Mutating a minibinder against adenylate kinase

The target is adenylate kinase from Magnetococcus marinus.

Target sequence: MKVVLMGPPGAGKGTQARKISEKYGIPQLSTGDMLRAAVAAGSEVGLRAKAAMESGSLVTDEIVLGIIQDRTDEADCDQGYLLDGFPRTLAQAEGLDAMLAKRNQSIDVVIDIKVEDEPLVARITGRSSCEKCGEGYHDSFKPSAQPNVCDKCSGTLKRRADDNADTVRNRLEVYHKQTAPLIGYYDAKGLLKEVDGMQEMGKVLEDLCAILG

Starting binder sequence: EEVDEEEVERRARSYIKEFNSMTEEEFERRKKELEEYYKEEDDMYAYLDEMRYLVNKRKFSKLEDDEEKKKEFAREFFREELRAEREERRRRRQ

Backbone model:
Amino acid sequence: MKVVLMGPPGAGKGTQARKISEKYGIPQLSTGDMLRAAVAAGSEVGLRAKAAMESGSLVTDEIVLGIIQDRTDEADCDQGYLLDGFPRTLAQAEGLDAMLAKRNQSIDVVIDIKVEDEPLVARITGRSSCEKCGEGYHDSFKPSAQPNVCDKCSGTLKRRADDNADTVRNRLEVYHKQTAPLIGYYDAKGLLKEVDGMQEMGKVLEDLCAILG
Amino acid sequence: EEVDEEEVERRARSYIKEFNSMTEEEFERRKKELEEYYKEEDDMYAYLDEMRYLVNKRKFSKLEDDEEKKKEFAREFFREELRAEREERRRRRQ
């Protein structure tokens, strides 16, 4: 079972991916982990990615697909996997399909978690977490009893530098512009499913599981 | 294959005009912030793209004393960006 999970930042995509990975016994293939692992292993593609990143050069789709190829060749991917954060462009989707076709494989489903932009901006800009224990808070939806103090361990609440409205809106604009042709590509292949991400997290998971069977 | 040189010049000019230099300490802090953010909000394309901009901002900061080097650096950066954008548009039409 080979799944692509799509969704804008703040949509809860990572949490859903982890729950699906646990339920179906398939690895969640996150981009950061794959890049770090390839670099740490000193693989040819990992070293090329490291060199490009350090020099500020473009990490090509060839390099990215090589990292995905190496990771999906590992034994824990034999029963399938969940791709989270990739593909993100049409070129990447086409390359992924070509790579899999050489193995007589294909993506089984692409799920797009749909969330409205302004609720996402509000969700992201209001969130914080305890720097000690990781407990999550939100200015409106889950405020702490004392400003900037964790209710569980008295640690300081921390906000990410990027969780500001201008940064969030810019990332959302880029996300939508880039994913529009990707959505069209997978829809034309009959693989695209949509899930209402405005629902409560447990309901979103139920809908995802209903699609996956 | 050929990029729009007028657009290259426009982007380069805007970049130089709005540029704020970056110290090595600021670079390392920002690099860590991006790594941590994209660990949770996973997106390989966005992470690689933003990291590329960050690294090039650091390199550009080191050219502070040479206006001609700054101009050429910015032009080459945006040529590479525009080539990638044109290739993506070409694939959409297939």
């Amino acid at each position: 079972m080979k799944v692509v999970l799509m969704g804008p930042p703040g949509a809860g995509k990572g949490t859903q991916a982890r729950k699906i990975s646990e339920k179906y016994g398939i690895p969640q293939l996150s981009t950061g982990d794959m890049l770090r692992a390839a670099v740490a292993a000193g693989s040819e593609v990992g070293l090329r990615a490291k060199a490009a990143m350090e020099s500020g050069s473009l990490v090509t789709d060839e390099i990215v697909l090589g990292i995905i190829q190496d990771r999906t060749d590992e034994a824990d991917c034999d029963q399938g996997y969940l791709l989270d954060g990739f593909p993100r462009t049409l070129a990447q989707a086409e390359g992924l399909d070509a790579m899999l076709a050489k193995r007589n494989q294909s993506i089984d489903v692409v799920i797009d978690i749909k969330v409205e932009d302004e609720p996402l901006v509000a969700r992201i800009t209001g969130r914080s977490s305890c720097e000690k224990c990781g407990e999550g808070y939100h200015d409106s939806f889950k405020p702490s009893a004392q400003p900037n103090v964790c209710d569980k361990c008295s640690g300081t609440l921390k906000r990410r530098a990027d969780d500001n409205a201008d940064t969030v809106r810019n990332r959302l604009e880029v996300y939508h512009k880039q994913t529009a042709p990707l959505i069209g590509y997978y829809d034309a292949k009959g693989l695209l499913k949509e899930v209402d991400g405005m629902q409560e997290m447990g309901k979103v998971l139920e809908d995802l599981c209903a699609i996956l069977g | 294959e050929e990029v729009d040189e007028e657009e290259v010049e426009r982007r380069a000019r805007s970049y130089i005009k709005e540029f704020n230099s970056m110290t090595e300490e600021e670079f390392e802090r920002r690099k860590k912030e991006l790594e941590e953010y994209y660990k949770e909000e996973d997106d390989m394309y966005a992470y690689l793209d933003e990291m590329r901009y960050l690294v090039n901002k650091r390199k550009f900061s080191k050219l502070e004393d040479d206006e001609e080097k700054k101009k050429e650096f910015a032009r080459e950066f945006f040529r590479e960006e525009l080539r990638a954008e044109r290739e993506e548009r070409r694939r959409r039409r297939q």

All structures and outcomes here are computed predictions, and none has been tested by experiment.

The first mutant is N20->Q/N56->L/R92->Q. Binder N20 has no steady contact, N56 hydrogen bonds to the backbone of target G56, and R92 rests on target P181. Predicted target engagement improves slightly, and this becomes the parent sequence. Binder Q92 keeps the P181 contact, while Q20 and L56 have no steady partner. Small gains elsewhere, including a hydrogen bond from binder D42 to target S30, may contribute.

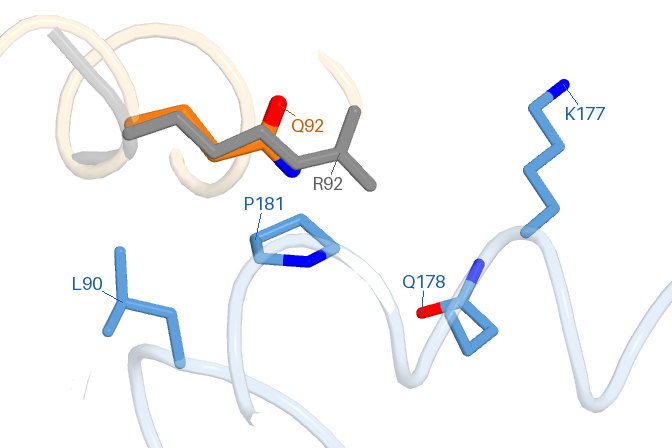
R92->Q near target K177, Q178 and P181, with the old side chain gray, the new one orange and target residues blue. Throughout, dashed lines are the polar contacts of just the one model drawn; the description keeps to bonds found in a majority of the models.

Next is Y37->D/K39->H/R52->H/E80->Q. Binder Y37 lies against target D162 and R171, K39 pairs with target D33, and R52 and E80 hold the target's G56 to L58 loop. Given these mutations, the binder is expected to bind far worse, so the parent stays. No reliable pose emerges, perhaps because separate patches are disturbed at once.

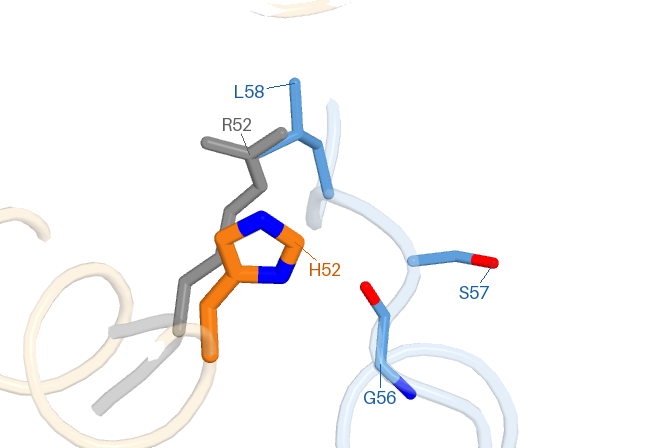
R52->H beside target G56, S57 and L58.

L48->Y changes a leucine nestled against target L35, M53 and V59. In this variant the modelled interaction is greatly weakened, and leucine is kept. Tyrosine reaches the same residues, but binder E40, E41 and D42 lose contacts. A larger ring with a polar tip probably fits this hydrophobic patch poorly and shifts the binder.

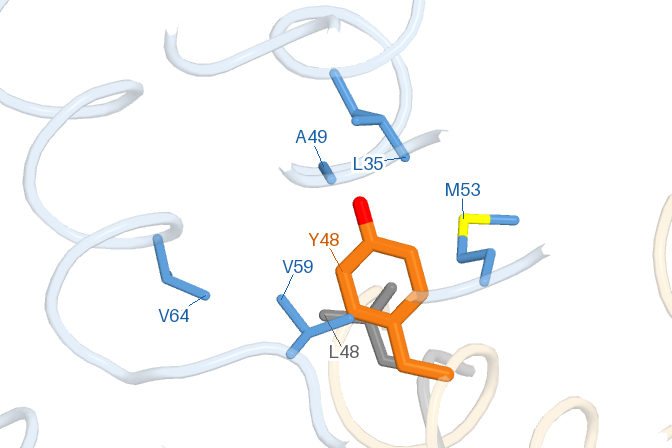
L48->Y among target L35, M53 and V59.

In D42->E/M44->P/R52->K/K59->E, the original D42 hydrogen bonds to target K13, S30 and T31, and M44 shares a backbone hydrogen bond with target G85. Binder R52 and K59 bond to the target backbone at G56 and S55. Our calculations indicate that the set strongly disfavors complex formation, and it is dropped. The binder cannot be placed with confidence. Proline, which lacks a backbone NH, is one suspect, and the charge reversal at 59 is another.

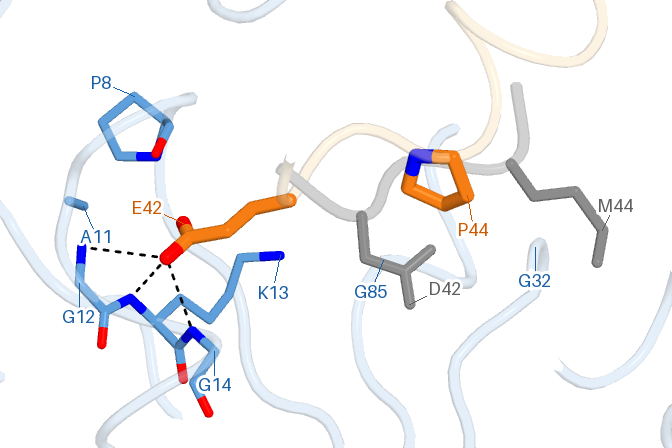
D42->E/M44->P near target K13, G14 and G85.

M44->L/K59->L replaces a methionine touching target T31 and V64 and a lysine bonded to the backbone of target S55. The predicted outcome is a complex of about the same stability, and the parent stays. Binder L44 keeps methionine's contacts and adds target L35, while L59 touches S55 without the hydrogen bond. Both positions appear to tolerate leucine.

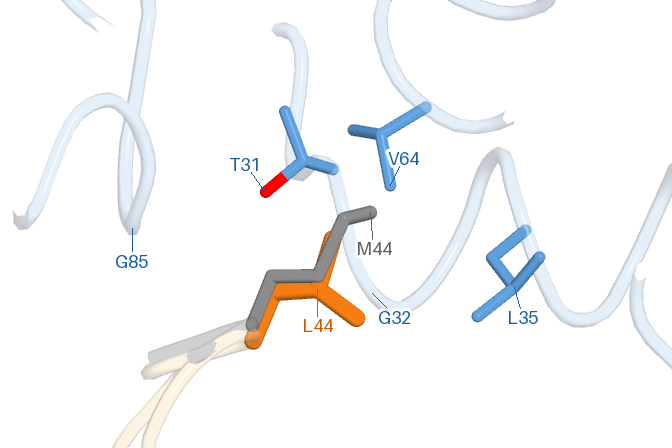
M44->L beside target T31, L35 and V64.

M44->F/D49->E changes the same methionine and an aspartate with no steady contact. Carrying both, the binder is impaired in predicted binding, and the pair is set aside. Binder F44 lies on target T31, G32 and L35 but lacks the backbone bond to target G85, and E49 hydrogen bonds to target Q178. Either mutation could be responsible.

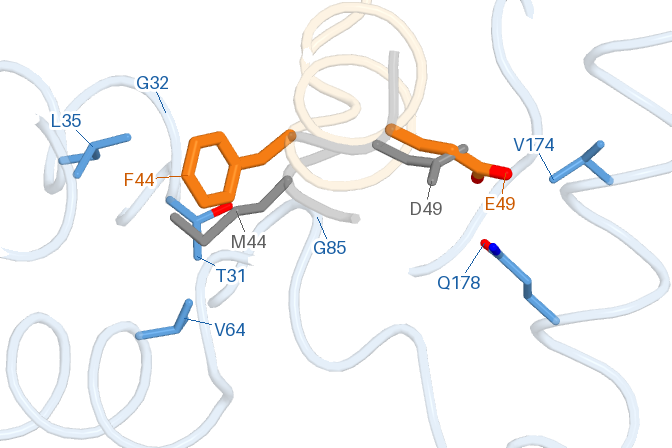
M44->F/D49->E with target T31, L35, G85 and Q178.

L34->E/E40->A alters the binder's second helix, where L34 grazes target D162 and R171 and E40 leans on target R160. Computed target engagement falls sharply, so the parent stays. No dependable pose is found. A charge in place of leucine might upset the binder's own packing or repel target D162.

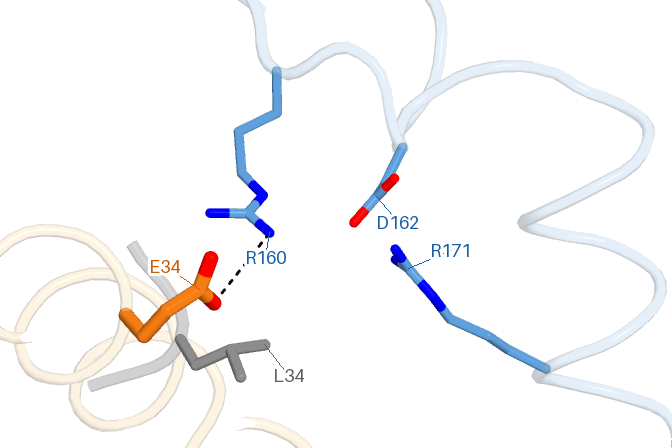
L34->E near target R160, D162 and R171.

D49->E now comes alone, at a position without a steady target partner. With it, the binder is expected to bind worse, and it is not kept. Binder E49 only brushes target V174, while E41 loses target P9 and E80 loosens on the target's S57 and L58. This mutation could therefore account for the result of M44->F/D49->E, though its local contacts do not explain the cost.

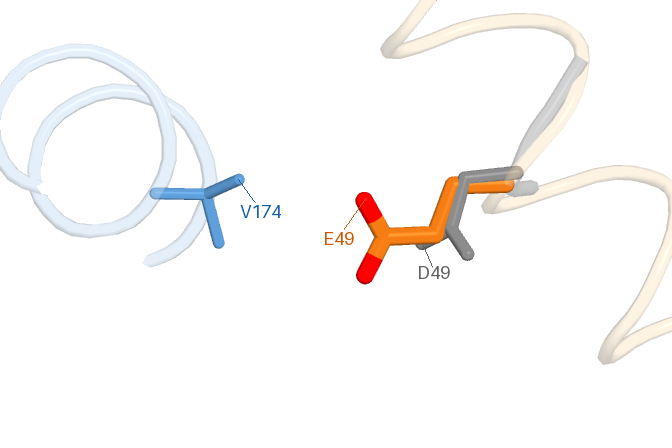
D49->E beside target V174.

F73->I changes a residue in the fourth helix that just reaches target S55. In this variant the predicted interaction is slightly strengthened, making it the parent sequence. Binder I73 has no steady target contact, so the interface offers no clear reason.

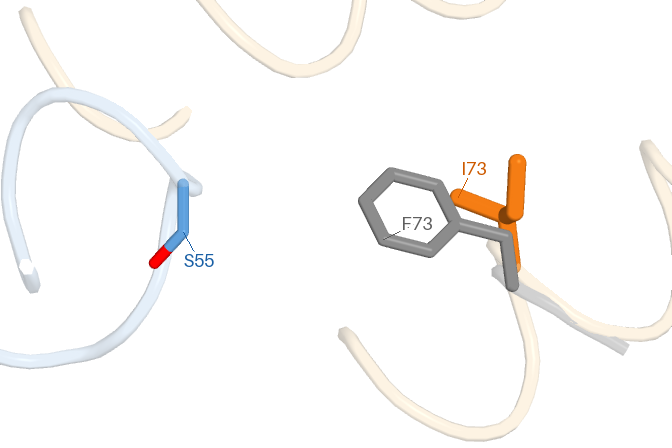
F73->I near target S55.

In S21->P/E50->D/Y53->K, only E50 starts with a steady contact, a salt bridge to target R171. Our calculations indicate that the set disfavors complex formation, and it is dropped. Binder D50 keeps the bridge, but Y37 and Y38 no longer lie against R171. The shorter acid may reposition that arginine, although the other mutations could act through the binder's fold.

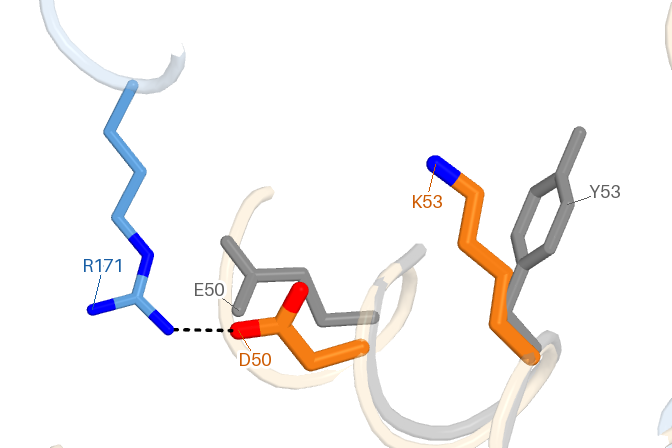
E50->D/Y53->K with target R171.

Y37->R/D42->E/L48->S/V55->T spans the interface. Binder Y37 touches target D162 and R171, D42 bonds to target K13, S30 and T31, L48 sits on target M53 and V59, and V55 meets target G56. The predicted outcome is a much less stable complex, and the parent stays. With no trustworthy pose, lost hydrophobic packing at 48 and repulsion between binder R37 and target R171 are only possibilities.

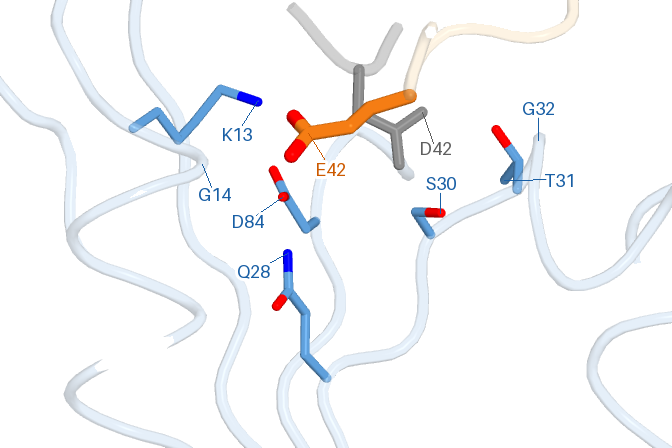
D42->E among target K13, S30, T31 and D84.

Next comes E41->L/M44->F. Binder E41 touches target P9, bonds to the G10 backbone and forms a salt bridge with target R127, while M44 contacts target T31, V64 and G85. Carrying the pair, the binder is improved in predicted binding and becomes the parent sequence. Binder L41 meets target I124 and bonds backbone to backbone with G10, and F44 covers target T31, G32 and L35. Added nonpolar packing plausibly outweighs the lost salt bridge, but neither mutation is isolated.

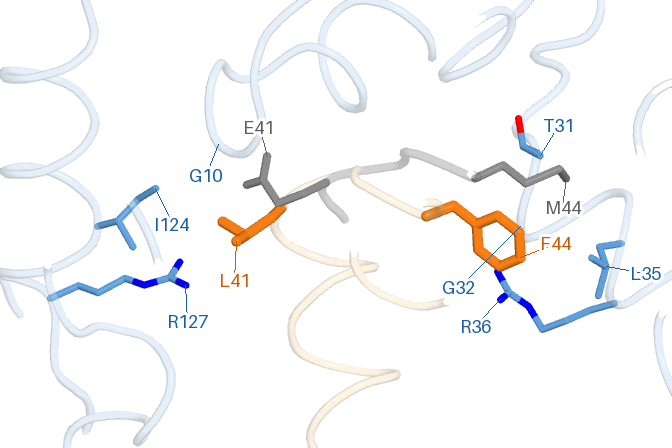
E41->L/M44->F with target G10, T31, L35, I124 and R127.

In Y37->D/E40->S/K59->H/F77->V, the parent's Y37 contacts target R160, D162 and D163, and E40 pairs with target R127 and R160. Binder K59 bonds to target S55, and F77 skims target G56. Predicted target engagement is greatly reduced, and the set is discarded. The pose is uncertain, but an aspartate at 37 would likely be repelled by the target's nearby acids.

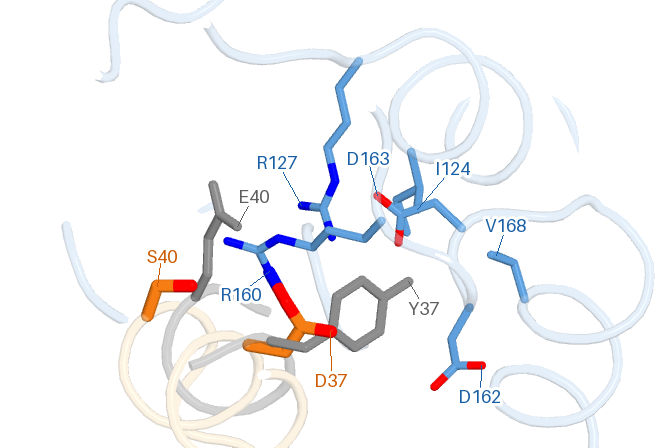
Y37->D/E40->S near target R127, R160, D162 and D163.

A46->G/D49->E/M51->F/L82->N follows. Binder A46 rests on target R171, D49 now forms a salt bridge with that arginine, and M51 and L82 have no steady contact. Given these mutations, the binder is expected to bind slightly better, and all are carried forward. Binder F51 reaches target M53, E49 keeps the bridge, and N82 has no steady partner. G46 scarcely meets target R171, which trades binder E50 for D43. The new aromatic contact may help, and E49 may be tolerated here because it has a charged partner that it lacked earlier.

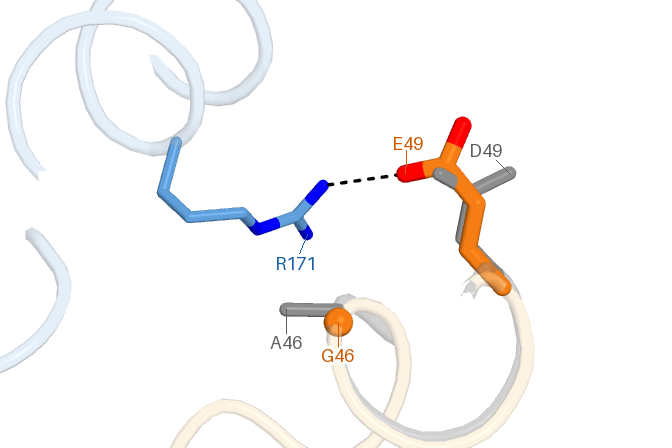
A46->G/D49->E beside target R171.

F44->M/G46->A/F51->M/Q92->R restores starting residues. Binder F44 covers target T31, G32 and L35, G46 grazes target R171, F51 touches target M53, and Q92 touches target P181. In this variant the modelled interaction is weakened, so the parent stays. Binder M44 keeps the same partners, A46 rests on R171 and R92 moves to target K177, but M51 loses M53 and L41 loses its backbone bond to target G10. The rings may fill their sites better than methionine does, though the mutations cannot be separated.

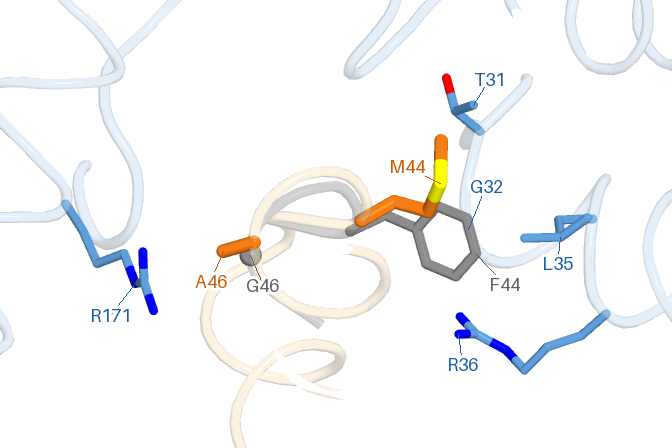
F44->M/G46->A with target T31, G32, L35 and R171.

In D42->G/Y45->F/Y47->F/R89->E, the parent's D42 pairs with target K13 but lies near the like charge of target D84. Binder Y45 touches target R88 and bonds to target Q92, Y47 brushes target M53, and R89 has no steady contact. Our calculations indicate that the set is roughly neutral toward complex formation, and the parent stays. Binder G42 hardly reaches K13, F45 settles among target T31, V64, F86 and R88, and F47 lies on M53. Better packing and relief of repulsion may offset the lost polar bonds.

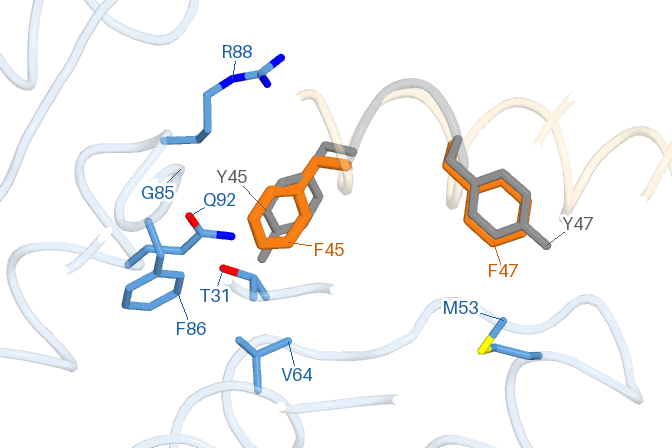
Y45->F/Y47->F among target M53, V64, F86 and R88.

R30->E/F44->P/Y45->S changes an arginine paired with target D162, the ring on target T31, G32 and L35, and the ring on target R88. The predicted outcome is a strongly destabilized complex, and the set is dropped. Binder E30 loses the salt bridge, P44 retains only T31, and S45 touches R88 and bonds to the backbone of target G85. Charge reversal and lost aromatic bulk may both contribute.

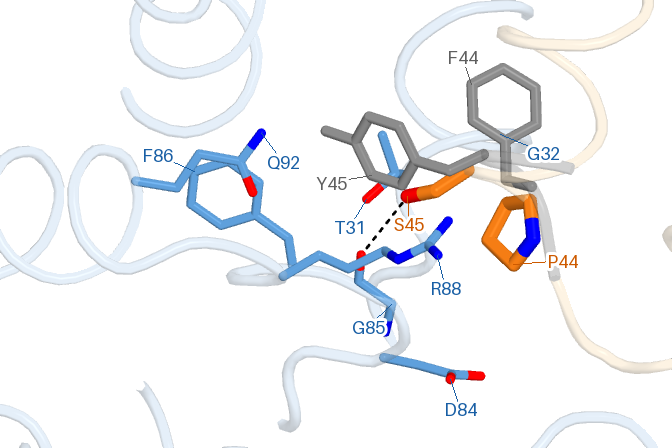
F44->P/Y45->S near target T31, G85 and R88.

L41->S replaces the leucine that lies on target P9 and I124 and bonds to the backbone of target G10. Carrying it, the binder is severely impaired in predicted binding, and leucine is kept. Binder S41 loses those contacts and only grazes target R160 and R171, while binder R30 loses its bridge to target D162. Serine is probably too small and polar to anchor this end of the helix.

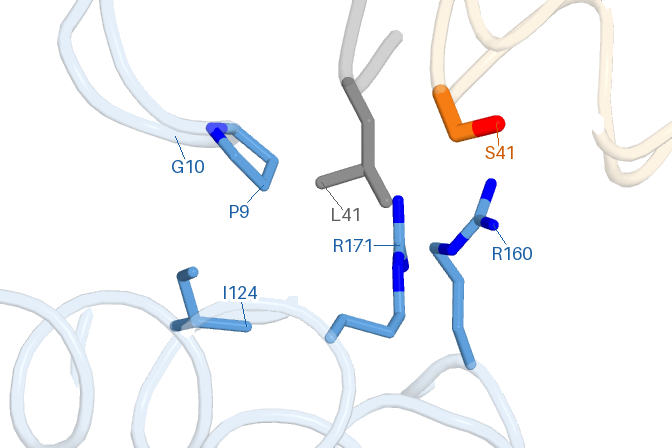
L41->S with target P9, G10 and I124.

The best design is the parent sequence established by A46->G/D49->E/M51->F/L82->N, which also carries N20->Q/N56->L/R92->Q, F73->I and E41->L/M44->F. It is predicted to bind far better than the start, with a confidently modelled interface.

Final binder sequence: EEVDEEEVERRARSYIKEFQSMTEEEFERRKKELEEYYKELDDFYGYLEEFRYLVLKRKFSKLEDDEEKKKEIAREFFREENRAEREERRRQRQ

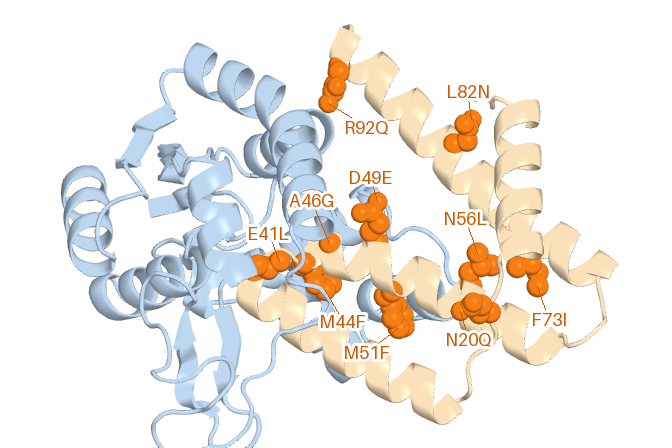
The final complex, with the target pale blue, the binder pale orange and side chains that differ from the start as orange spheres.

The predictions favor a binder with well-fitted hydrophobic side chains at the center of its interface. The clearest cases are leucine at 41, against target P9 and I124, and leucine at 48, against target M53 and V59. Phenylalanine at 44, over target T31, G32 and L35, and at 51, on target M53, is favored too, though only tested alongside other mutations. Position 45 appears to accept tyrosine or phenylalanine against target R88.

Around this center, the favored design matches the target's polar groups. Binder R30 pairs with target D162, Y37 hydrogen bonds to target D162 and D163, and acids at 40, 43 and 49 meet the target arginines R160, R88 and R171. Binder R52 and E80 hold the backbone of the target's G56 to L58 loop. The polar bonds of binder D42 and K59 seem more dispensable, and glutamate at 49 depends on its surroundings.

The predictions argue most directly against serine at 41 and tyrosine at 48. From combined mutations only, they also disfavor proline at 44, a charged residue at 34 or 37, glutamate at 42 and charge reversal at 30.